# Nanobody mutations at the helical face of an Hpt protein

The target was an Hpt (histidine phosphotransfer) protein from Rhodobacterales, possibly a single domain of a larger chain. The site was a helical surface where leucines, phenylalanines and other hydrophobic residues lay beside several acidic ones.

Target sequence: MIDWSRVEELRDEIGAEDFDEVDELFLSEVEDRIDLALTKAESESFEEDLHFLKGSALNLGFDQFAQLCGAGEQQAANGLLFERMDEIFSAYKNSKKMFLEHLSPDAGA

Starting nanobody: QLQLVESGGGLVQAGGSMRLSCAASRNIISMTVGWHRQAPGKQRELVAKILLKSTDYADSVKGRFTISRDNTKNTVYLQMNSLKVEDTAVYYCAAYSFLIGEEYWGQGTQVTVSS

Structure prediction before any mutation:
């Protein structure tokens, strides 16, 4: 579900002292984009939203979320209605929970 | 699509002070923002960078330059004191997001320090 080696690389790039605060900002940016996608009309394309979410997920190490976003992006690029948006958002929520519990297991309880 | 616009450059006498501004077209709170400079015939070099409140400086400017940010204005500043002729360069603002993996550059502002 999560690429923990990528998470450690990101932590090293950002700096351990800033990592938790920067991660909260990153997750807020991802959630803002998800919220925008949820407000779209059924006739609107999700291709660009899913592209953004895929790239962000890969950089965070959220591998399952990234895989689902990539599949949805391909369907949207082909003009198909992507019916798995709930699954994509559930994968994000599960990945976020696992990620935050790893950083602060006692605080996550 | 982030746009960065530098301002505040110009001519200043050695020993003087100058403040550069980098105005961003959108929120940059999660980004690493840096000032780089390129003197004629030299490679571009990092001068200072800021992520949140953490700052870092090139040795050549430590104690003379201060980077700061005002997130309410989406603006990053470089306060340059005790300027030397060797500080003469084009100064560029750059921003990088580890979330997006993209780097954005301004067009630069000239700083000329005369003796």
């Amino acid at each position: 579900m999560i690429d923990w080696s990528r998470v450690e690389e990101l932590r090293d790039e950002i700096g351990a002292e800033d990592f938790d605060e920067v991660d909260e900002l990153f997750l807020s940016e991802v959630e803002d984009r998800i919220d925008l996608a949820l407000t779209k009309a059924e006739s609107e394309s999700f291709e660009e939203d899913l592209h953004f979410l895929k790239g962000s997920a890969l950089n965070l190490g959220f591998d399952q979320f990234a895989q689902l976003c990539g599949a949805g992006e391909q369907q949207a690029a082909n003009g198909l209605l992507f019916e798995r948006m709930d699954e994509i958002f559930s994968a994000y929520k599960n990945s976020k929970k696992m990620f935050l519990e790893h950083l602060s297991p006692d605080a996550g309880a | 699509q982030l746009q960065l616009v530098e301002s505040g450059g110009g001519l200043v006498q050695a020993g003087g002070s100058m403040r550069l501004s980098c105005a961003a077209s959108r929120n940059i709170i999660s980004m690493t923002v840096g000032w780089h400079r390129q003197a004629p015939g030299k490679q571009r070099e990092l001068v200072a960078k800021i992520l949140l409140k953490s700052t870092d400086y090139a040795d050549s400017v430590k104690g003379r330059f201060t980077i700061s940010r005002d997130n309410t204005k989406n603006t990053v500043y470089l306060q340059m004191n005790s300027l030397k002729v060797e500080d003469t360069a084009v100064y560029y603002c750059a921003a990088y997001s580890f979330l997006i993996g993209e780097e954005y550059w301004g067009q630069g502002t000239q700083v000329t320090v005369s003796s």

All structures and outcomes here came from computational prediction, and none was tested in the lab. Residues are numbered sequentially along each chain, with no antibody numbering scheme. Every mutation was in the nanobody, and each mutant was compared with the baseline, meaning the best design up to that point.

## The CDR2 loop

Arginine in place of Leu52 was predicted to be harmful. The leucine had rested against the target's Asp18, Glu21 and Val22, and with arginine the nanobody could not be placed reliably. A positive charge looks attractive beside acidic residues, but the position probably depended more on compact hydrophobic packing against Val22. Leu52 stayed.

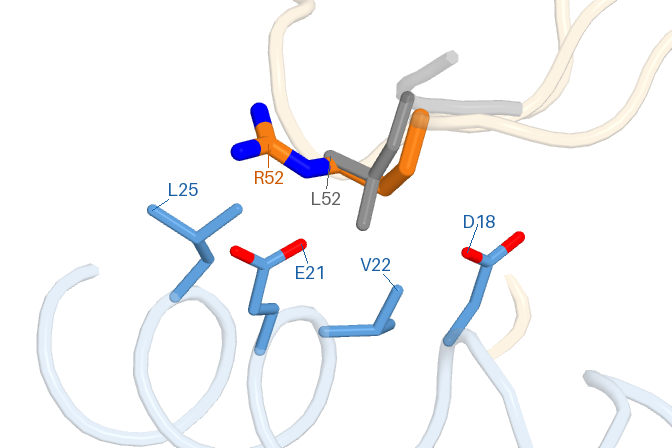
Arginine in place of Leu52, with the old side chain in gray, the new one in orange and target residues Asp18, Glu21, Val22 and Leu25 in blue. Dashes in these pictures mark polar contacts in a single prediction; the text follows the consensus of the predictions, so the two can differ.

Glycine in place of Ser54 was predicted to be helpful. The serine had hydrogen-bonded to the target's Asp18. Glycine bonded to it through the backbone, and the neighbouring nanobody residue Lys53 gained a backbone hydrogen bond to Asp18 too. Glycine allows backbone angles that other residues disfavour, which may have let the loop settle around the aspartate. This mutant became the baseline.

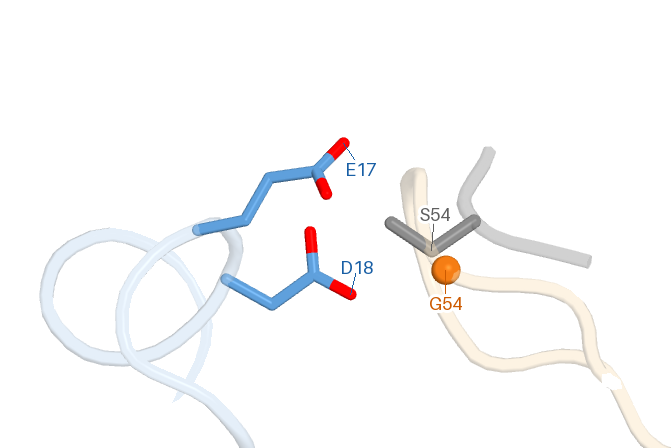
Glycine in place of Ser54, beside target residues Glu17 and Asp18.

## The CDR3 tip and its CDR2 partners

Threonine in place of Ile100 was predicted to be harmless, leaving the design about level with the baseline. Both side chains lay against the target's Phe52, so a smaller, partly polar residue seemed sufficient for that contact. The mutation was not carried forward.

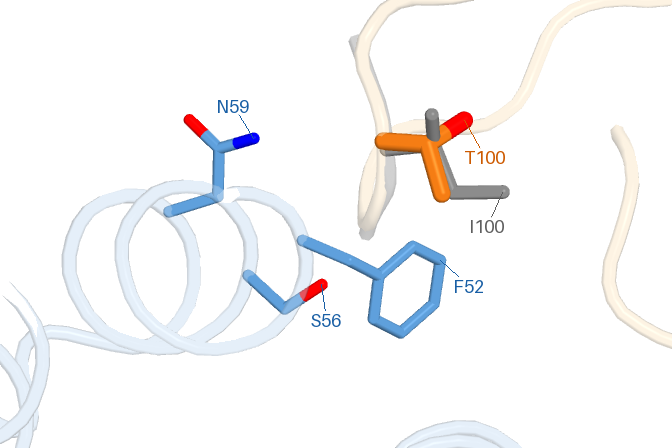
Threonine in place of Ile100, near target residues Phe52, Ser56 and Asn59.

Threonine in place of Leu99 was predicted to be very harmful. The leucine had nestled among the target's Phe26, Glu29, Val30, Ser56 and Leu60, while its backbone hydrogen-bonded to Asn59. The mutant had no dependable binding orientation. Threonine was probably too short and too polar to fill this largely hydrophobic pocket.

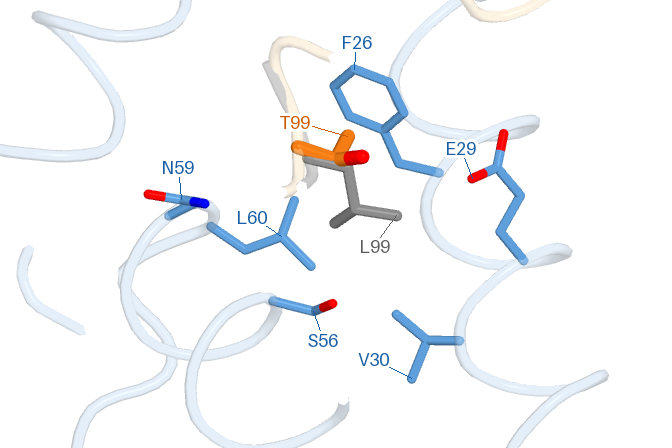
Threonine in place of Leu99, overlaid on the baseline pose among target residues Phe26, Val30, Ser56 and Leu60.

Valine in place of Phe98, together with alanine in place of Gly101, was predicted to be very harmful. The phenylalanine ring had covered the target's Leu10, Glu13, Ile14 and Phe26, whereas the glycine had only grazed Asn59. No convincing complex emerged for the mutant. Losing the ring seemed the likelier cause, although the mutations were not separated.

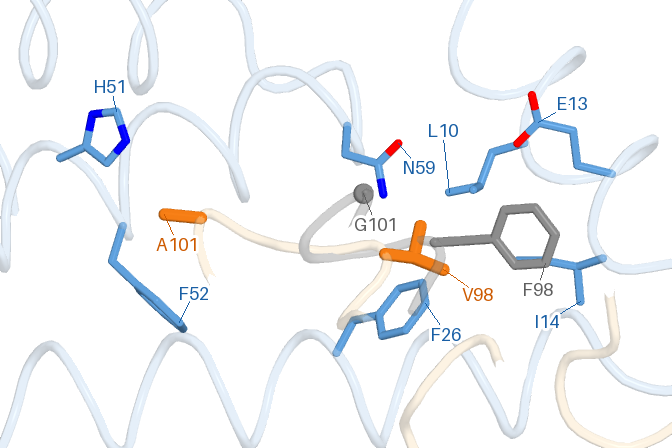
Valine in place of Phe98 and alanine in place of Gly101, with target residues including Leu10, Ile14, Phe26 and Asn59.

Valine in place of Leu51, together with tyrosine in place of Phe98, was predicted to be helpful. In CDR2, position 51 traded contacts with the target's Ile14 and Val22 for contact with Asp18. The tyrosine kept the ring's contacts with Leu10, Glu13, Ile14 and Phe26. The smaller valine may have eased the fit of CDR2, or the tyrosine hydroxyl may have suited the polar edge near Glu13. Both entered the baseline, with the credit unresolved.

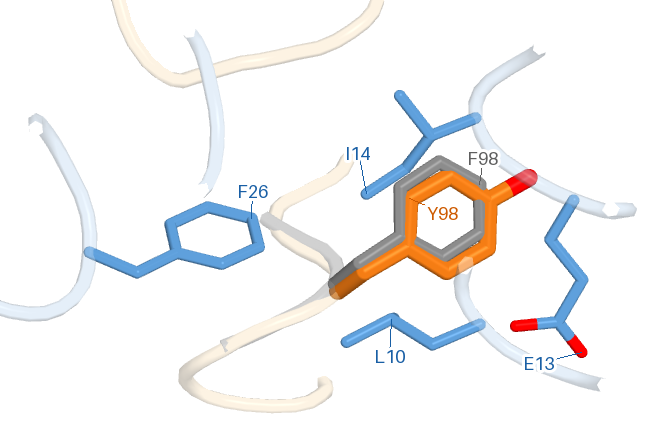
Tyrosine in place of Phe98, against target residues Leu10, Glu13, Ile14 and Phe26.

A mutant with threonine in place of Ile100 and alanine in place of Gly101 was predicted to be helpful. The contacts did not explain why, since position 100 still leaned on the target's Phe52 and position 101 still only brushed Asn59. Threonine alone had been neutral, which suggested a role for alanine, perhaps in stiffening the loop, but that comparison came from an earlier baseline. Both mutations were carried forward.

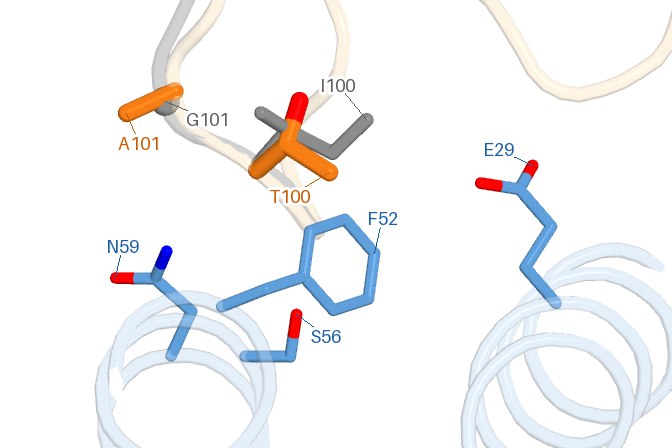
Threonine in place of Ile100 and alanine in place of Gly101, near target residues Glu29, Phe52, Ser56 and Asn59.

Histidine in place of Lys49, combined with isoleucine in place of Leu99, was predicted to be very harmful. The CDR2 lysine had made only glancing contact with the target's Glu13, while the leucine had filled the pocket lined by Phe26, Val30 and Leu60. The mutant's placement became uncertain. Isoleucine is as hydrophobic as leucine but branches closer to the backbone, so a shape mismatch was plausible, although the histidine may have contributed.

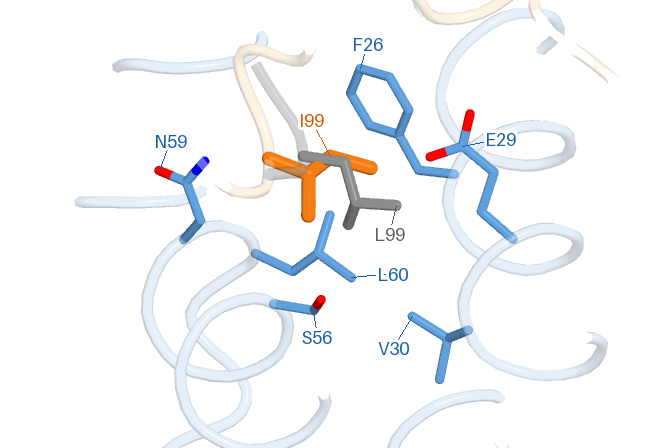
Isoleucine in place of Leu99, among target residues Phe26, Glu29, Val30, Ser56, Asn59 and Leu60.

## Around the target's Asp18 and Leu25

Serine in place of Gly54, with phenylalanine in place of Tyr98, was predicted to be harmful. The serine kept the backbone hydrogen bond to the target's Asp18 and added a side-chain bond. The phenylalanine still met Leu10, Glu13 and Phe26 but lost Ile14. Poorer ring packing or a less adaptable CDR2 turn could have outweighed the added bond, and the baseline stood.

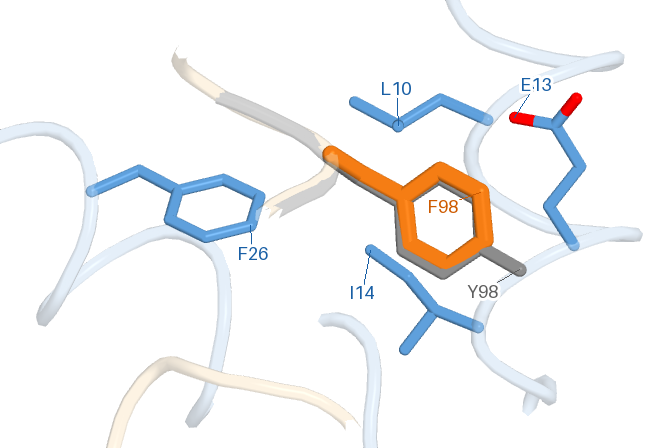
Phenylalanine in place of Tyr98, facing target residues Leu10, Glu13, Ile14 and Phe26.

Pairing proline in place of Ile29 with serine in place of Gly54 was predicted to be harmful. In CDR1, proline preserved the isoleucine's contact with the target's Leu25, and serine again added a side-chain bond to Asp18. These contacts showed no obvious loss. Both mutations restrict the backbone, so the cost may have lain in loop conformation.

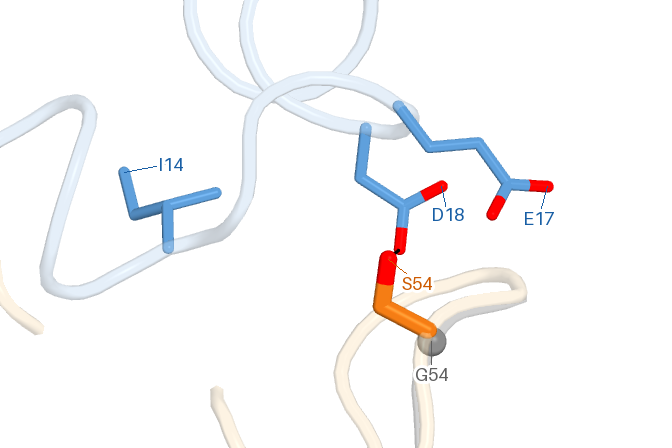
Serine in place of Gly54, near target residues Ile14, Glu17 and Asp18.

Histidine in place of Ser30, along with tyrosine in place of Leu52, was predicted to be very harmful. The CDR1 serine had sat against the target's Leu25 and Phe26 and hydrogen-bonded to Glu29. In this baseline, the leucine had touched Asp18, Glu21, Val22 and Leu25, with a backbone bond to Asp18. The mutant gave no trustworthy arrangement, possibly because one or both rings were too bulky for these close-fitting positions.

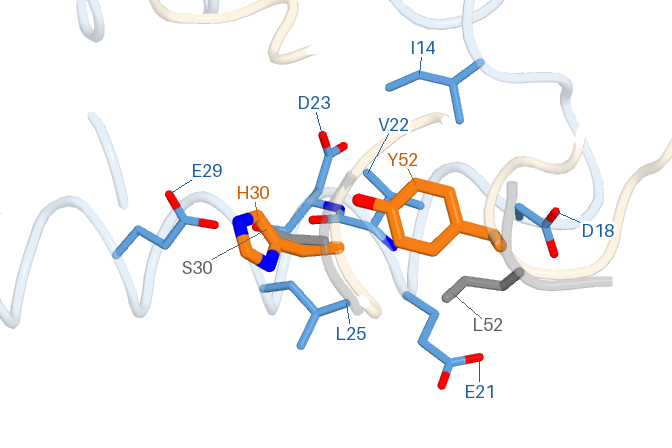
Tyrosine in place of Leu52 and histidine in place of Ser30, overlaid on the baseline pose near target residues Asp18, Val22, Leu25 and Glu29.

Leucine in place of Val51, plus isoleucine in place of Thr100, was predicted to be harmful. Position 51 shifted from the target's Asp18 back to Ile14 and Val22, and position 100 stayed on Phe52. The nanobody's Tyr98 even gained a hydrogen bond to the backbone of the target's Glu13. The contacts gave no clear reason for the decline, though the earlier neutral exchange at position 100 made the leucine the stronger suspect.

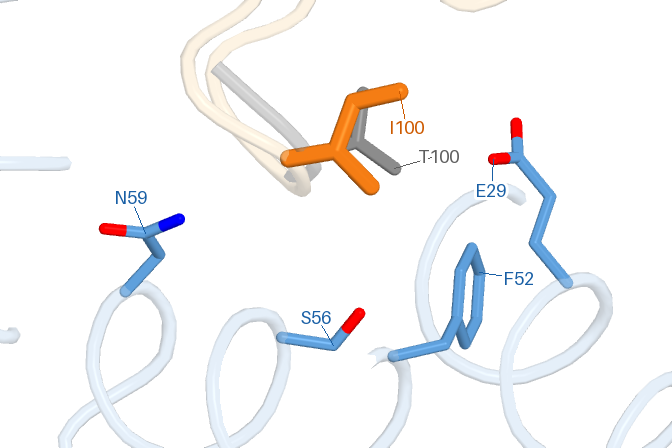
Isoleucine in place of Thr100, beside target residues Glu29, Phe52, Ser56 and Asn59.

With alanine in place of Ile29 and serine in place of Gly54, the change was predicted to be harmful. Alanine scarcely reached the target's Leu25, which the isoleucine had packed against. Serine kept the backbone bond to Asp18 and added hydrogen bonds to Glu17 and Asp18. Lost hydrophobic contact may have mattered, but the serine was also suspect, because it had ranked below glycine when that position alone was changed.

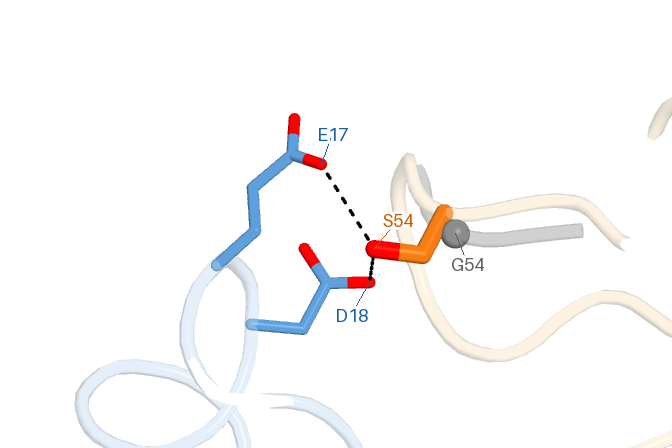
Serine in place of Gly54, next to target residues Glu17 and Asp18.

## The hydrophobic patch and its acidic rim

Glutamine in place of Tyr98, with asparagine in place of Thr100, was predicted to be very harmful. The tyrosine had spanned the target's Leu10, Glu13, Ile14 and Phe26, and the threonine had touched Phe52. With the amides, no reliable complex was obtained. These polar side chains were probably poor substitutes for a flat ring and a methyl group against mostly nonpolar surfaces.

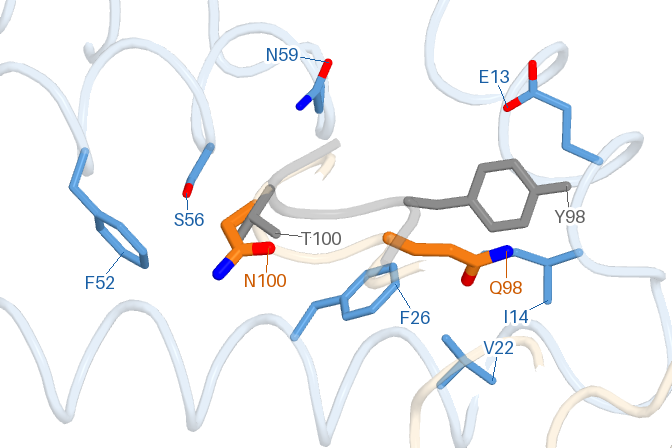
Glutamine in place of Tyr98 and asparagine in place of Thr100, overlaid on the baseline pose near target residues Glu13, Ile14, Phe26 and Phe52.

The combination of asparagine in place of Gly54 and isoleucine in place of Tyr98 was predicted to be very harmful. The baseline had held the target's Asp18 with the glycine backbone and covered Leu10, Ile14 and Phe26 with the ring, but the mutant could not be positioned with confidence. As with valine, hydrophobicity alone seemed insufficient at position 98, although replacing the glycine could have added to the damage.

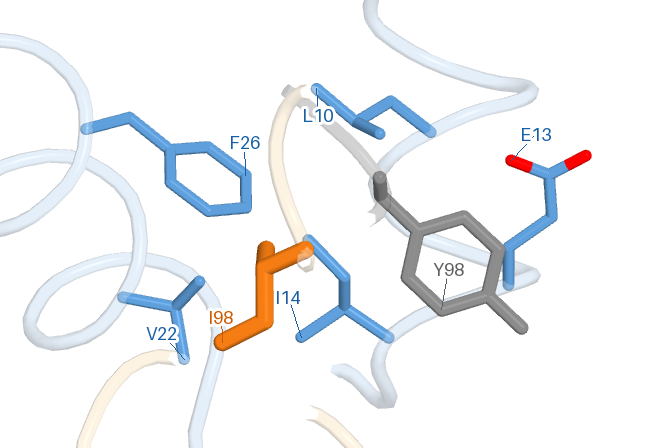
Isoleucine in place of Tyr98, overlaid on the baseline pose against target residues Leu10, Glu13, Ile14, Val22 and Phe26.

Lysine in place of Ser30, together with isoleucine in place of Val51, was predicted to be very harmful. The serine had bonded to the target's Glu29 and the valine had touched Asp18, whereas the mutant lacked a well-defined binding mode. Lysine could in principle pair with Glu29, but its long side chain probably did not fit beside Leu25 and Phe26. Extra bulk at position 51 may also have hurt.

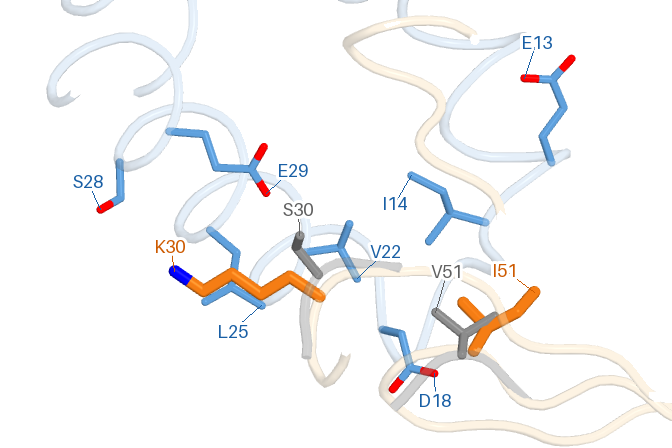
Lysine in place of Ser30 and isoleucine in place of Val51, overlaid on the baseline pose near target residues Ile14, Asp18, Leu25 and Glu29.

Leucine in place of Val51, alongside arginine in place of Lys53, was predicted to be harmful. The leucine again left the target's Asp18 for Ile14 and Val22. The arginine kept the lysine's backbone bond to Asp18, lay against Glu17 and bonded to its backbone, and formed salt bridges with Glu17, Asp18 and Glu21. Surface salt bridges often yield little because water already satisfies the charges, so they may have failed to offset a cost from the leucine. The arginine's own effect remained unknown.

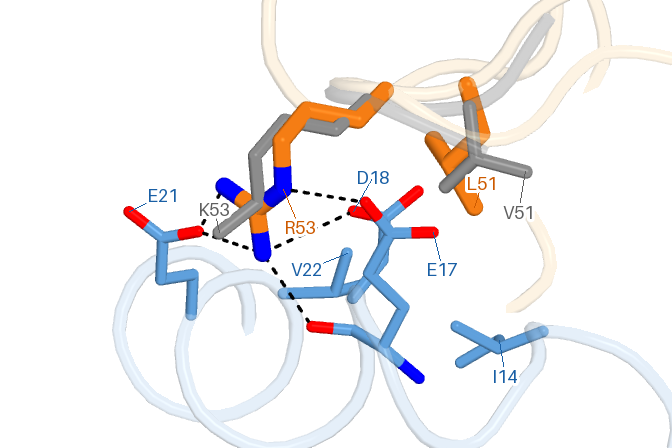
Arginine in place of Lys53 and leucine in place of Val51, with target residues Ile14, Glu17, Asp18, Glu21 and Val22.

Arginine in place of Gly54, with tryptophan in place of Ser97, was predicted to be very harmful. The glycine had bonded to the target's Asp18 through its backbone, and the CDR3 serine had only skimmed Phe26. No credible placement was found for the mutant. A light contact does not necessarily mean spare room, and either large side chain could have crowded the interface or distorted its loop.

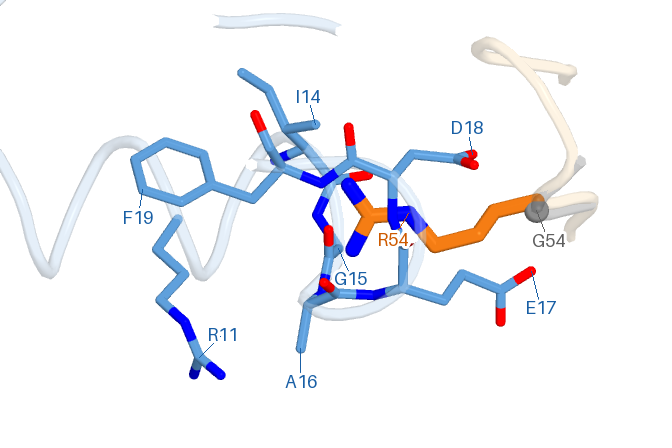
Arginine in place of Gly54, overlaid on the baseline pose near target residues Arg11, Ile14, Glu17 and Asp18.

## The whole interface

The best design overall had this sequence: QLQLVESGGGLVQAGGSMRLSCAASRNIISMTVGWHRQAPGKQRELVAKIVLKGTDYADSVKGRFTISRDNTKNTVYLQMNSLKVEDTAVYYCAAYSYLTAEEYWGQGTQVTVSS

It carried valine in place of Leu51, glycine in place of Ser54, tyrosine in place of Phe98, threonine in place of Ile100 and alanine in place of Gly101. It ranked far above the starting nanobody, and its interface was predicted with moderate confidence.

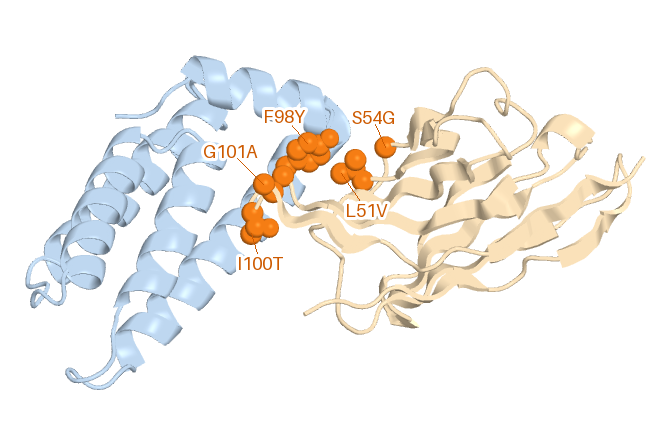
The final complex, with the target in pale blue, the nanobody in pale orange and the side chains that differ from the start as orange spheres.

Against this target, the predictions favoured a hydrophobic anchor in CDR3. That meant an aromatic ring at position 98, tyrosine in the best design, over the target's Leu10, Ile14 and Phe26, and leucine at position 99 among Phe26, Val30 and Leu60. Position 100 accepted either isoleucine or threonine against the target's Phe52, with threonine followed by Ala101 faring best.

Around that anchor, they favoured a compact CDR2, with Val51 and Gly54 beside the target's Asp18, Leu52 against its Val22 and Leu25, and the loop backbone hydrogen-bonding to the aspartate. In CDR1, the preferred design kept hydrophobic Ile29 on the target's Leu25 and small, polar Ser30 bonded to its Glu29.

The predictions argued against threonine at nanobody position 99 and arginine at 52. Less directly, through paired mutations, they also argued against isoleucine at 99, non-aromatic residues at 98 and added bulk at 30, 51, 52, 54 or 97. Although the site was acidic, no mutant that introduced a lysine or arginine improved on its baseline, so close shape matching appeared to be a better guide than adding charges or side-chain hydrogen bonds.